User: The target is the BTB domain of human KCTD6.

Target sequence: DPVTLNVGGHLYTTSLTTLTRYPDSMLGAMFGGDFPTARDPQGNYFIDRDGPLFRYVLNFLRTSELTLPL

Starting minibinder sequence: MLEEFSEEEVIKRLSKRFGEHFKNFQEAVKEAIKHGDEVALDILFKVMISILKKQLKILKEEGRSEEDLRDYEQGLKFIKKLYEKLLKEVKEAQ

Modelled complex:
């Protein structure tokens, strides 16, 4: 179930599973509850942070879903 | 507690175990520090800590060698310590 994040005006598409996998993080806590997260006018989840920086964070999150070989 | 790796050795071992994932972590942390972004640091470190804890649990359940476990145990200790240090530095620079 894809979701779109608006991070400081930059749009990123990811999955709710990715966002909630790490509930101890601010990101996981933000999306793990009843969705109290702010929305932009288009209905995207809004994060008032530096957009280009968030690309590095998301890249790490996506690659971390590929756990190490057993 | 009896045997501790240096920071450099821990980084080397984590790089070997995680490969590109650890490189991406390091790059993201570098950018977060550059921009003084506490939220990014929280996300990055909490995720890495969770990954290390999960992997350590899996390896223990599989009965992997003590050397394998040690890499993750010392990696986890280092990452937690590093997070506290960097977060403090970012807050003080503000």
């Amino acid at each position: 179930d894809p979701v779109t994040l608006n991070v400081g005006g930059h749009l990123y598409t990811t999955s709710l599973t990715t966002l909630t996998r790490y509930p101890d993080s601010m990101l996981g806590a933000m999306f793990g509850g009843d969705f109290p997260t702010a929305r932009d006018p288009q209905g995207n989840y809004f994060i008032d942070r530096d957009g280009p920086l968030f690309r590095y964070v998301l890249n790490f999150l996506r690659t971390s879903e590929l756990t190490l070989p057993l | 507690m009896l045997e501790e790796f240096s920071e450099e050795e821990v980084i080397k071992r984590l790089s070997k175990r995680f490969g590109e994932h650890f490189k991406n972590f390091q790059e993201a942390v570098k950018e977060a520090i550059k921009h003084g972004d506490e939220v990014a640091l929280d996300i990055l470190f909490k995720v890495m800590i969770s990954i290390l804890k999960k992997q350590l649990k899996i390896l223990k359940e599989e009965g992997r060698s003590e050397e394998d476990l040690r890499d993750y145990e010392q990696g986890l200790k280092f990452i937690k310590k590093l997070y506290e240090k960097l977060l403090k530095e970012v807050k003080e620079a503000q």

Expert: Every structure and change in binding described here is a computational prediction, not a measurement.

User: How does predicted affinity change with isoleucine in place of Tyr72, which sits in binder helix 4 and only grazes target Leu68?

Expert: Predicted affinity holds steady. Ile72 makes no lasting target contact, so the tyrosine probably contributes little. The starting design remains the reference, the best design so far.

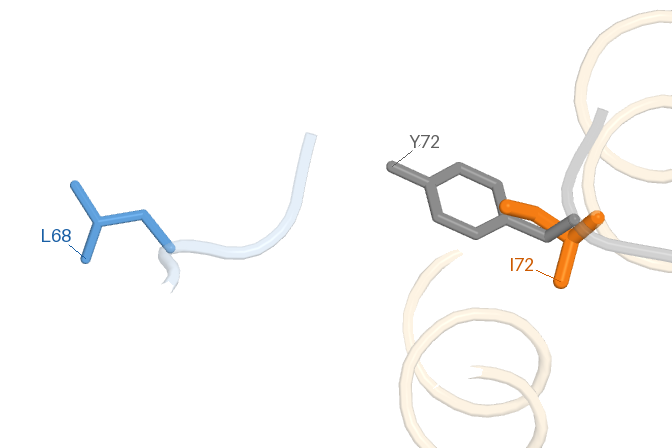
Isoleucine in place of Tyr72 near target Leu68, with the old side chain gray, the new one orange and the target blue. Each close-up shows one of several predicted models, with close polar atoms joined by dashes; a bond that most other predictions lack is treated as absent in the text.

User: Asp42 in binder helix 3 rests against target Met26 and hydrogen-bonds to its backbone. Tell me plainly whether tyrosine in its place helps or harms.

Expert: It harms predicted binding. Tyr42 has no reliably modelled position, so the cause is uncertain, though its bulky ring may not fit where aspartate bonds.

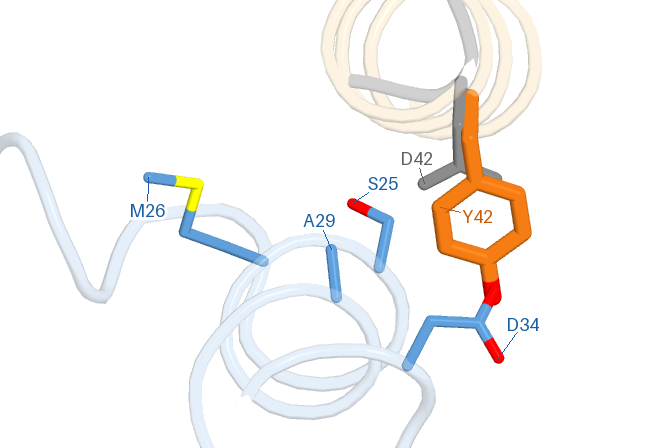
Tyrosine in place of Asp42, with target Ser25, Met26, Ala29 and Asp34.

User: What is the effect of phenylalanine in place of Val39, which touches target Met26 and Arg49 from binder helix 3?

Expert: Positive, as predicted binding goes. Phe39 keeps both contacts and adds target Met30 and Ile47, suggesting that the ring fills a hydrophobic pocket too deep for valine. Binder His21 also gains a hydrogen bond to target Ser64. This variant becomes the reference.

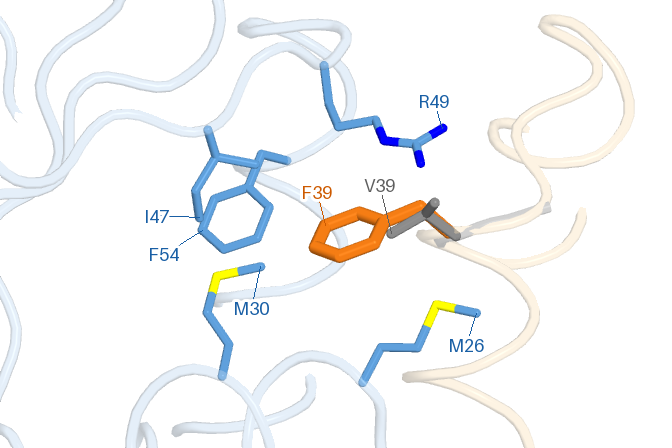
Phenylalanine in place of Val39, with target Met26, Met30, Ile47, Arg49 and Phe54.

User: Take valine in place of Glu27, which touches target Tyr56 from binder helix 2, plus aspartate in place of Phe39 in that pocket. Gain, loss or wash?

Expert: A large predicted loss. Val27 still touches target Tyr56. Asp39 forms a salt bridge with target Arg49 but gives up Met30 and Ile47, and contacts with target Leu53 and Ser64 lapse elsewhere. Putting a charge in the pocket is a plausible cause, but this variant cannot separate the swaps.

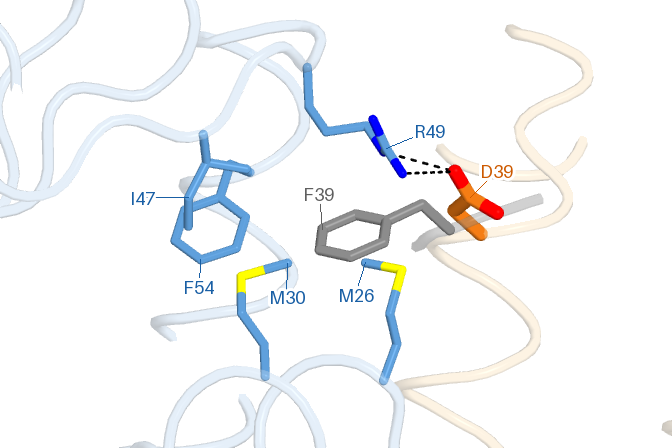
Aspartate in place of Phe39, with target Met26, Met30, Ile47 and Arg49.

User: His21 in binder helix 2 touches target Phe60, Thr63 and Ser64, hydrogen-bonding to the serine. Would methionine in its place make a stronger or weaker binder?

Expert: Stronger, by prediction, and this becomes the reference. Met21 keeps those neighbours without the hydrogen bonds, while binder Asn24 gains contact with target Phe60, and binder Ile51 and Gln55 with target Leu68. Better nonpolar packing may outweigh the lost bonds, including one from binder Lys46 to target Asp24.

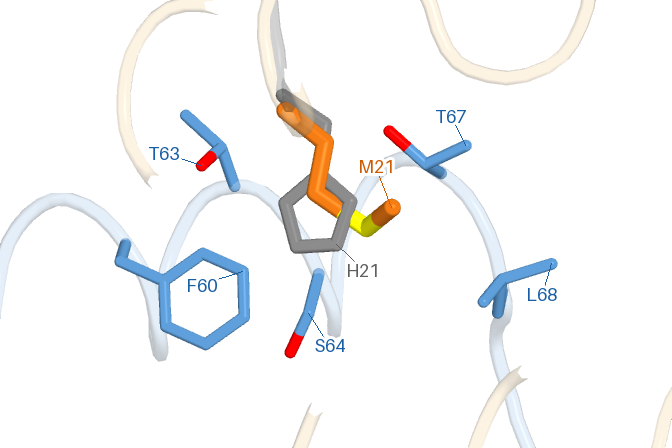
Methionine in place of His21, with target Phe60, Thr63, Ser64 and Leu68.

User: Arginine in place of Glu31, which lies against target Leu53 and Tyr56 from binder helix 2: good idea or bad?

Expert: Neither, really. Predicted binding holds steady, and the reference stands. Arg31 keeps both contacts and adds a hydrogen bond to target Tyr56. With the charge reversed to so little effect, packing seems to matter more here.

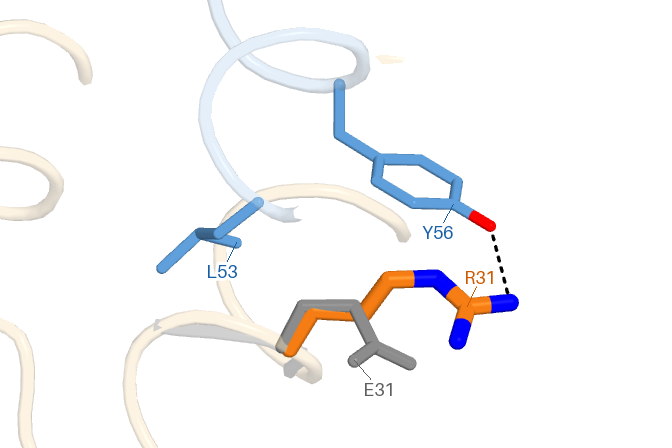
Arginine in place of Glu31, with target Leu53 and Tyr56.

User: Describe the change with lysine in place of Glu27 and histidine in place of Phe39. The glutamate now just brushes target Tyr56, while the phenylalanine touches target Met26, Met30, Ile47, Arg49 and Phe54.

Expert: Predicted affinity falls sharply. Lys27 leans on target Tyr56, but His39 retains only target Met26 and Arg49. A smaller, more polar ring probably fills the pocket poorly, although the lysine may share the blame.

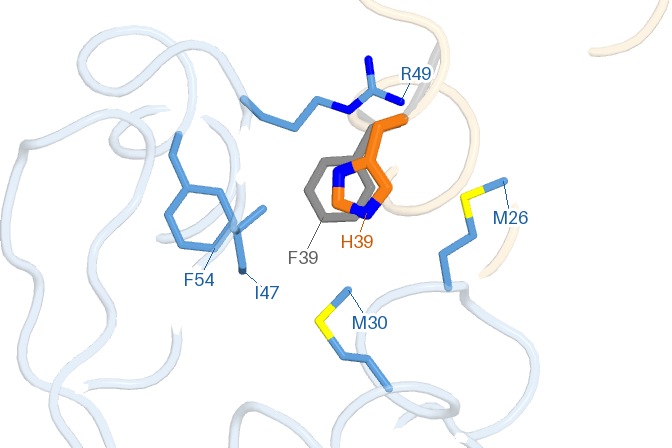
Histidine in place of Phe39, with target Met26, Met30, Ile47, Arg49 and Phe54.

User: Does asparagine in place of Glu31, the binder's contact with target Leu53 and Tyr56, help or harm?

Expert: It harms modelled binding. Asn31 touches only Tyr56, and binder Ala40 also loses target Leu53. The shorter polar side chain seems to leave that leucine less well covered.

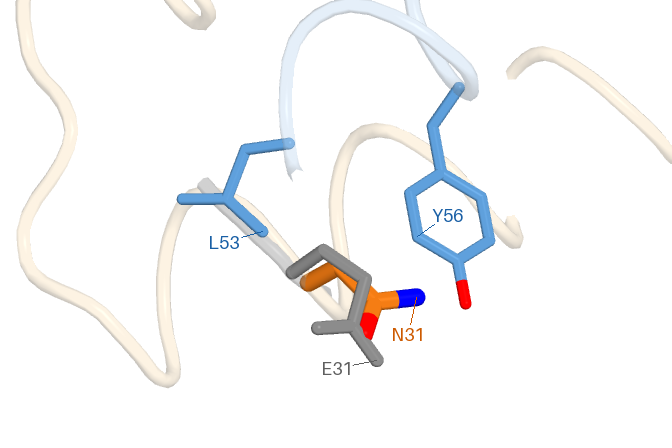
Asparagine in place of Glu31, with target Leu53 and Tyr56.

User: What is the effect of leucine in place of Glu31, beside those same target residues, together with isoleucine in place of Asp42, which bonds to the backbone of target Met26?

Expert: Strongly negative in the prediction. Leu31 touches only target Tyr56, and Ile42 has no stable target contact. Binder Ala40 and Lys46 come away from target Leu53 and Asp24, respectively. Isoleucine's side chain cannot hydrogen-bond, which may explain the drop, but either swap could contribute.

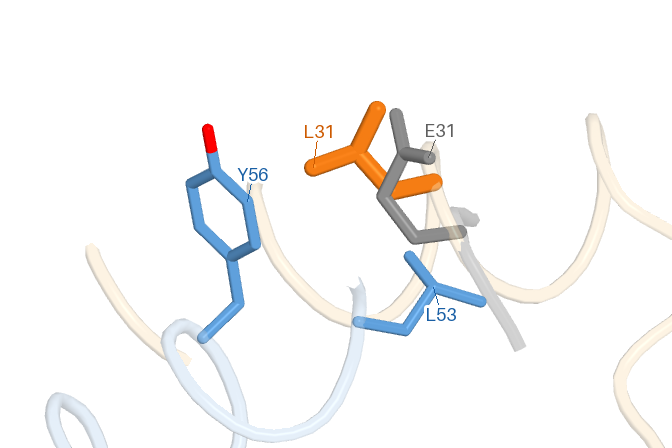
Leucine in place of Glu31, with target Leu53 and Tyr56.

User: Quick check on glycine in place of Lys46, which lies along target Asp24 and Ser25 from binder helix 3: gain, loss or wash?

Expert: A large computed loss. Gly46 scarcely reaches target Ser25, binder Asp42 loses its bond to target Met26, and binder Ala40 leaves target Leu53. Removing the long, positive side chain probably loosens the hold on this acidic loop, and glycine may also destabilize the helix.

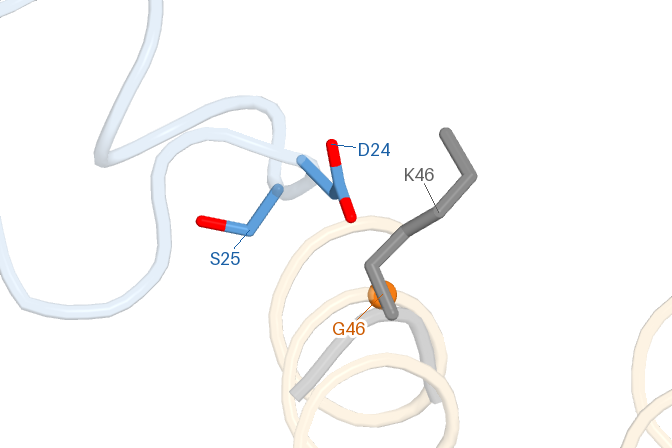
Glycine in place of Lys46, with target Asp24 and Ser25.

User: Val47 in binder helix 3 meets target Tyr22, Phe60 and Leu61. With alanine in its place, is the binder stronger or weaker?

Expert: It is predicted to be stronger, and becomes the reference. Ala47 keeps Tyr22 and Phe60, binder Ile43 takes over target Leu61, and binder Lys46 regains its hydrogen bond to the backbone of target Asp24. A smaller residue that favors helices may let helix 3 settle more snugly.

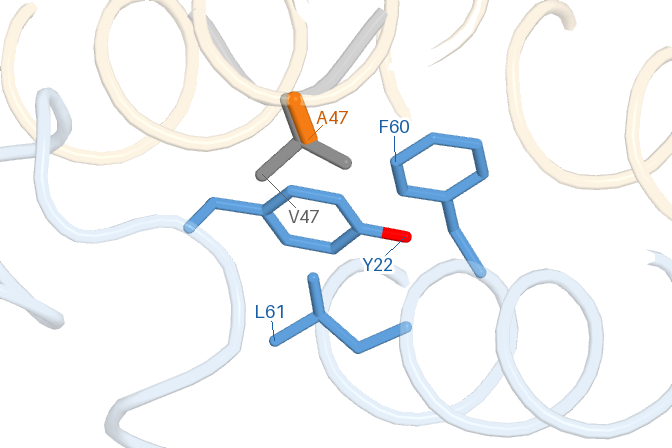
Alanine in place of Val47, with target Tyr22, Phe60 and Leu61.

User: Glycine in place of Glu31, removing the side chain next to target Leu53 and Tyr56: good idea or bad?

Expert: Bad idea; predicted binding drops. Gly31 loses Tyr56 and only skims Leu53, which binder Ala40 also leaves. Binder Phe39 picks up target Leu27, but that apparently does not repay the lost packing and a possibly floppier helix.

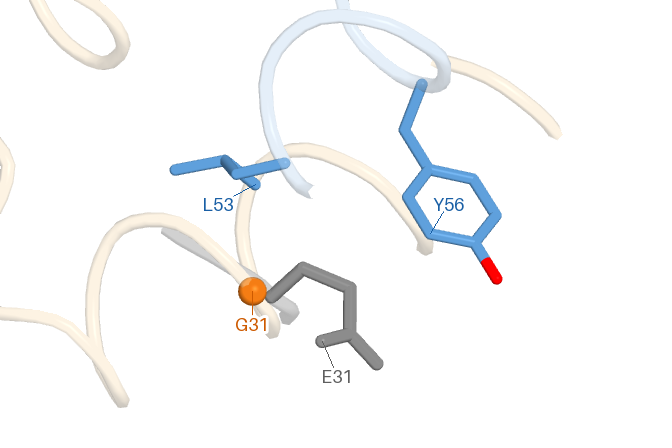
Glycine in place of Glu31, with target Leu53 and Tyr56.

User: Describe the change with asparagine in place of Asp42, the binder's hydrogen-bond partner for target Met26.

Expert: Predicted affinity holds steady, so the reference keeps aspartate. Asn42 preserves both the packing and the backbone bond, though binder Lys46 loses its bond to target Asp24. Size and hydrogen bonding appear to count for more than charge here.

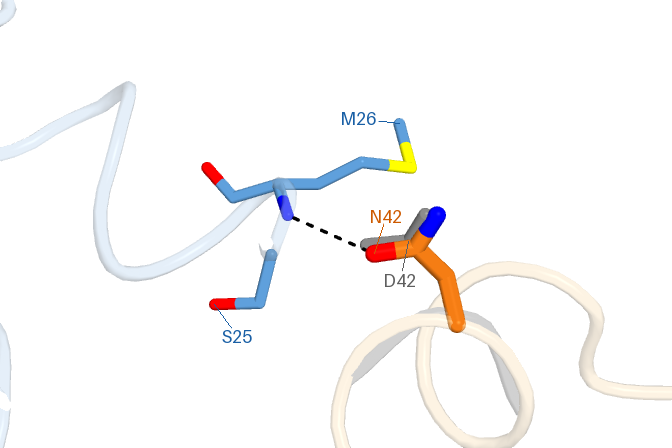
Asparagine in place of Asp42, with target Ser25 and Met26.

User: Pair asparagine in place of Asp42 with tryptophan in place of Phe39, which now touches target Met26, Ile47 and Arg49. Does that help or harm?

Expert: Neither, really, in the prediction, and the reference stays. Trp39 keeps those contacts and adds target Leu27 and Phe54. Asn42 again bonds to target Met26, while binder Lys46 again loses its bond. The pocket seems to accept a larger ring without rewarding it.

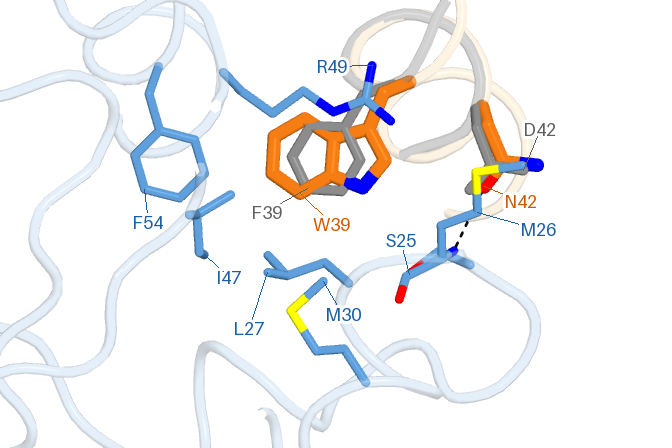
Tryptophan in place of Phe39 and asparagine in place of Asp42, with target Met26, Leu27, Ile47, Arg49 and Phe54.

User: What is the effect of leucine alone in place of Glu31, against target Leu53 and Tyr56?

Expert: Neutral, as modelled, so glutamate stays. Leu31 keeps both contacts, binder Asn24 gains a hydrogen bond to target Asn59, and binder Phe39 reaches target Phe54. Leucine seems to cover this patch adequately, which casts suspicion on Ile42 in the earlier pairing.

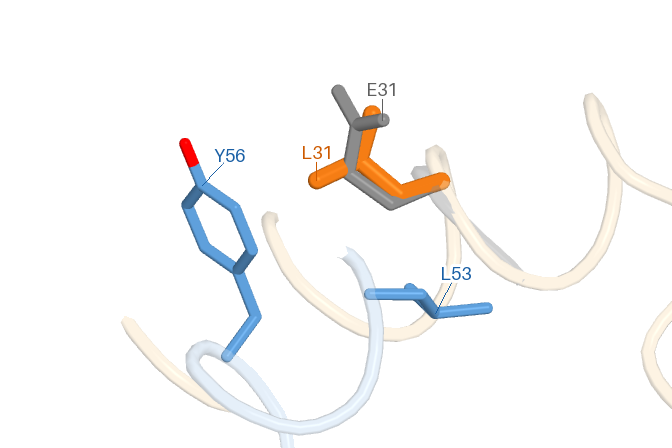
Leucine in place of Glu31, with target Leu53 and Tyr56.

User: Consider proline in place of Gly36, in a binder loop, and alanine in place of Leu59, in helix 3. Neither old residue consistently touches the target. Gain, loss or wash?

Expert: A predicted gain, and both swaps enter the reference. Neither new residue makes a steady target contact, so direct contacts do not explain it. Binder Ala32 gains target Leu53 and binder Phe39 gains target Phe54, although binder Asp37 nears the like charge of target Asp50. Proline might stiffen the loop, but neither swap can be credited alone.

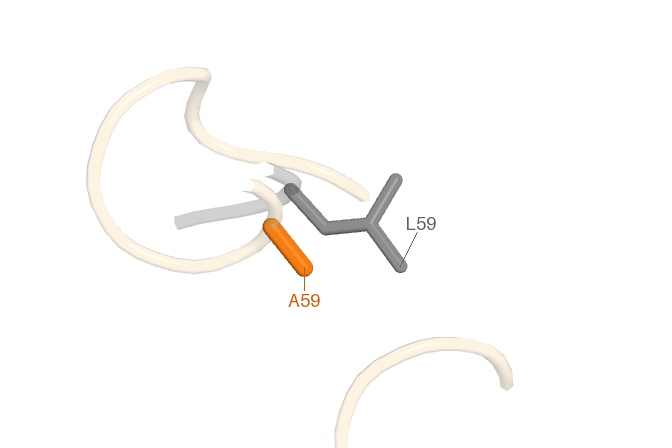
Alanine in place of Leu59, with no target residue near enough to draw.

User: Would isoleucine alone in place of Asp42, which still bonds to target Met26, give a stronger or weaker binder?

Expert: Much weaker, by prediction. Ile42 makes no lasting target contact, binder Ile43 loses target Leu61, and binder Lys46 loses its bond to target Asp24. Since asparagine is tolerated and tyrosine is not, this position probably needs a short hydrogen-bonding side chain.

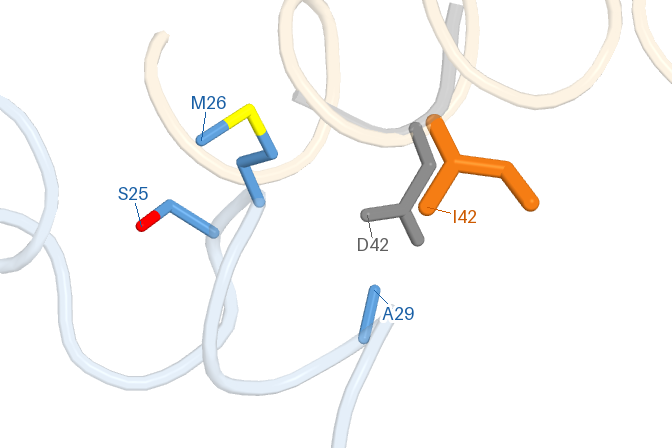
Isoleucine in place of Asp42, with target Ser25, Met26 and Ala29.

User: Aspartate alone in place of Phe39, now among target Met26, Ile47, Arg49 and Phe54: good idea or bad?

Expert: Bad idea; computed binding drops. Asp39 keeps target Met26 and forms a salt bridge with Arg49, but loses Ile47 and Phe54. Binder Lys46 loses its backbone bond, and binder Ser50 leaves target Tyr22. The salt bridge apparently cannot replace the ring's hydrophobic packing.

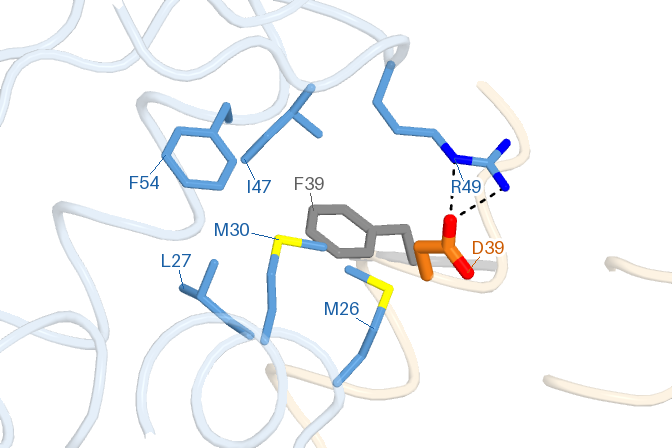
Aspartate in place of Phe39, with target Met26, Ile47, Arg49 and Phe54.

User: Describe the change with valine in place of Leu44, which touches target Val57 and Phe60 from binder helix 3.

Expert: Predicted affinity holds steady, and the reference is unchanged. Val44 keeps both contacts, though binder Ala32 slips off target Leu53. A smaller hydrophobic side chain seems sufficient.

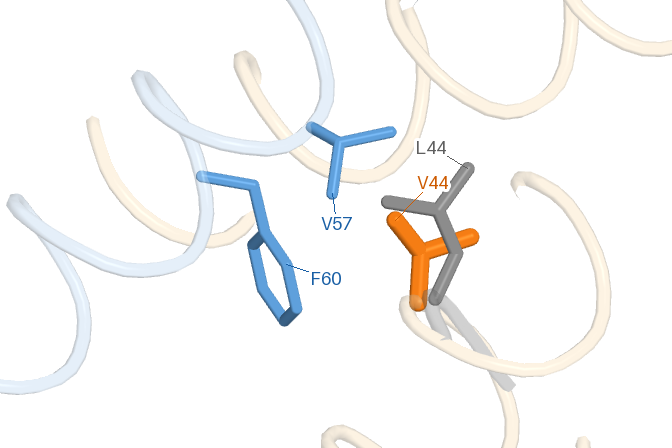
Valine in place of Leu44, with target Val57 and Phe60.

User: Which design is best overall?

Expert: The one carrying Met21, Pro36, Phe39, Ala47 and Ala59. It is predicted to bind far better than the start, with a confidently modelled interface.

Its sequence: MLEEFSEEEVIKRLSKRFGEMFKNFQEAVKEAIKHPDEFALDILFKAMISILKKQLKIAKEEGRSEEDLRDYEQGLKFIKKLYEKLLKEVKEAQ

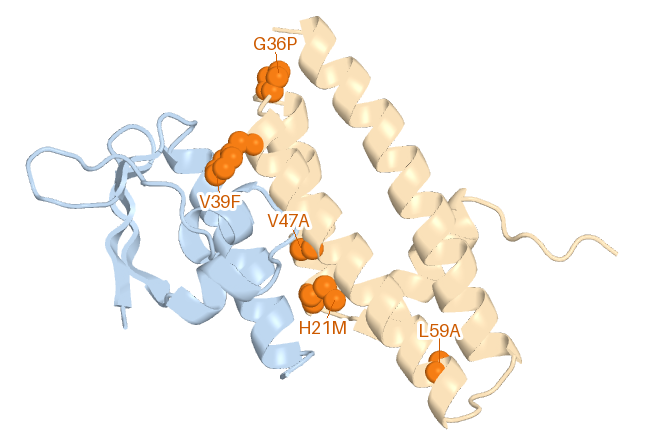
The whole final complex, with the target pale blue, the binder pale orange and side chains that differ from the start as orange spheres.

User: What does this target want from a binder?

Expert: The predictions favor a largely hydrophobic face on binder helices 2 and 3. Position 39 does best with a large aromatic ring among target Met26, Ile47, Arg49 and Phe54. Around target Phe60, methionine is preferred to histidine at binder position 21 and alanine to valine at 47, while leucine or valine serves at 44.

They also favor a polar hold on the target backbone: aspartate or asparagine at binder position 42 for target Met26, and lysine at 46 for target Asp24. Binder position 31 appears to need enough side chain to cover the patch at target Leu53 and Tyr56, with glutamate, arginine and leucine comparable. Binder Pro36 and Ala59 are favored as a pair, without steady target contact.

The swaps to avoid, by these predictions, are aspartate and probably histidine at 39, isoleucine or tyrosine at 42, glycine at 46, and glycine or asparagine at 31.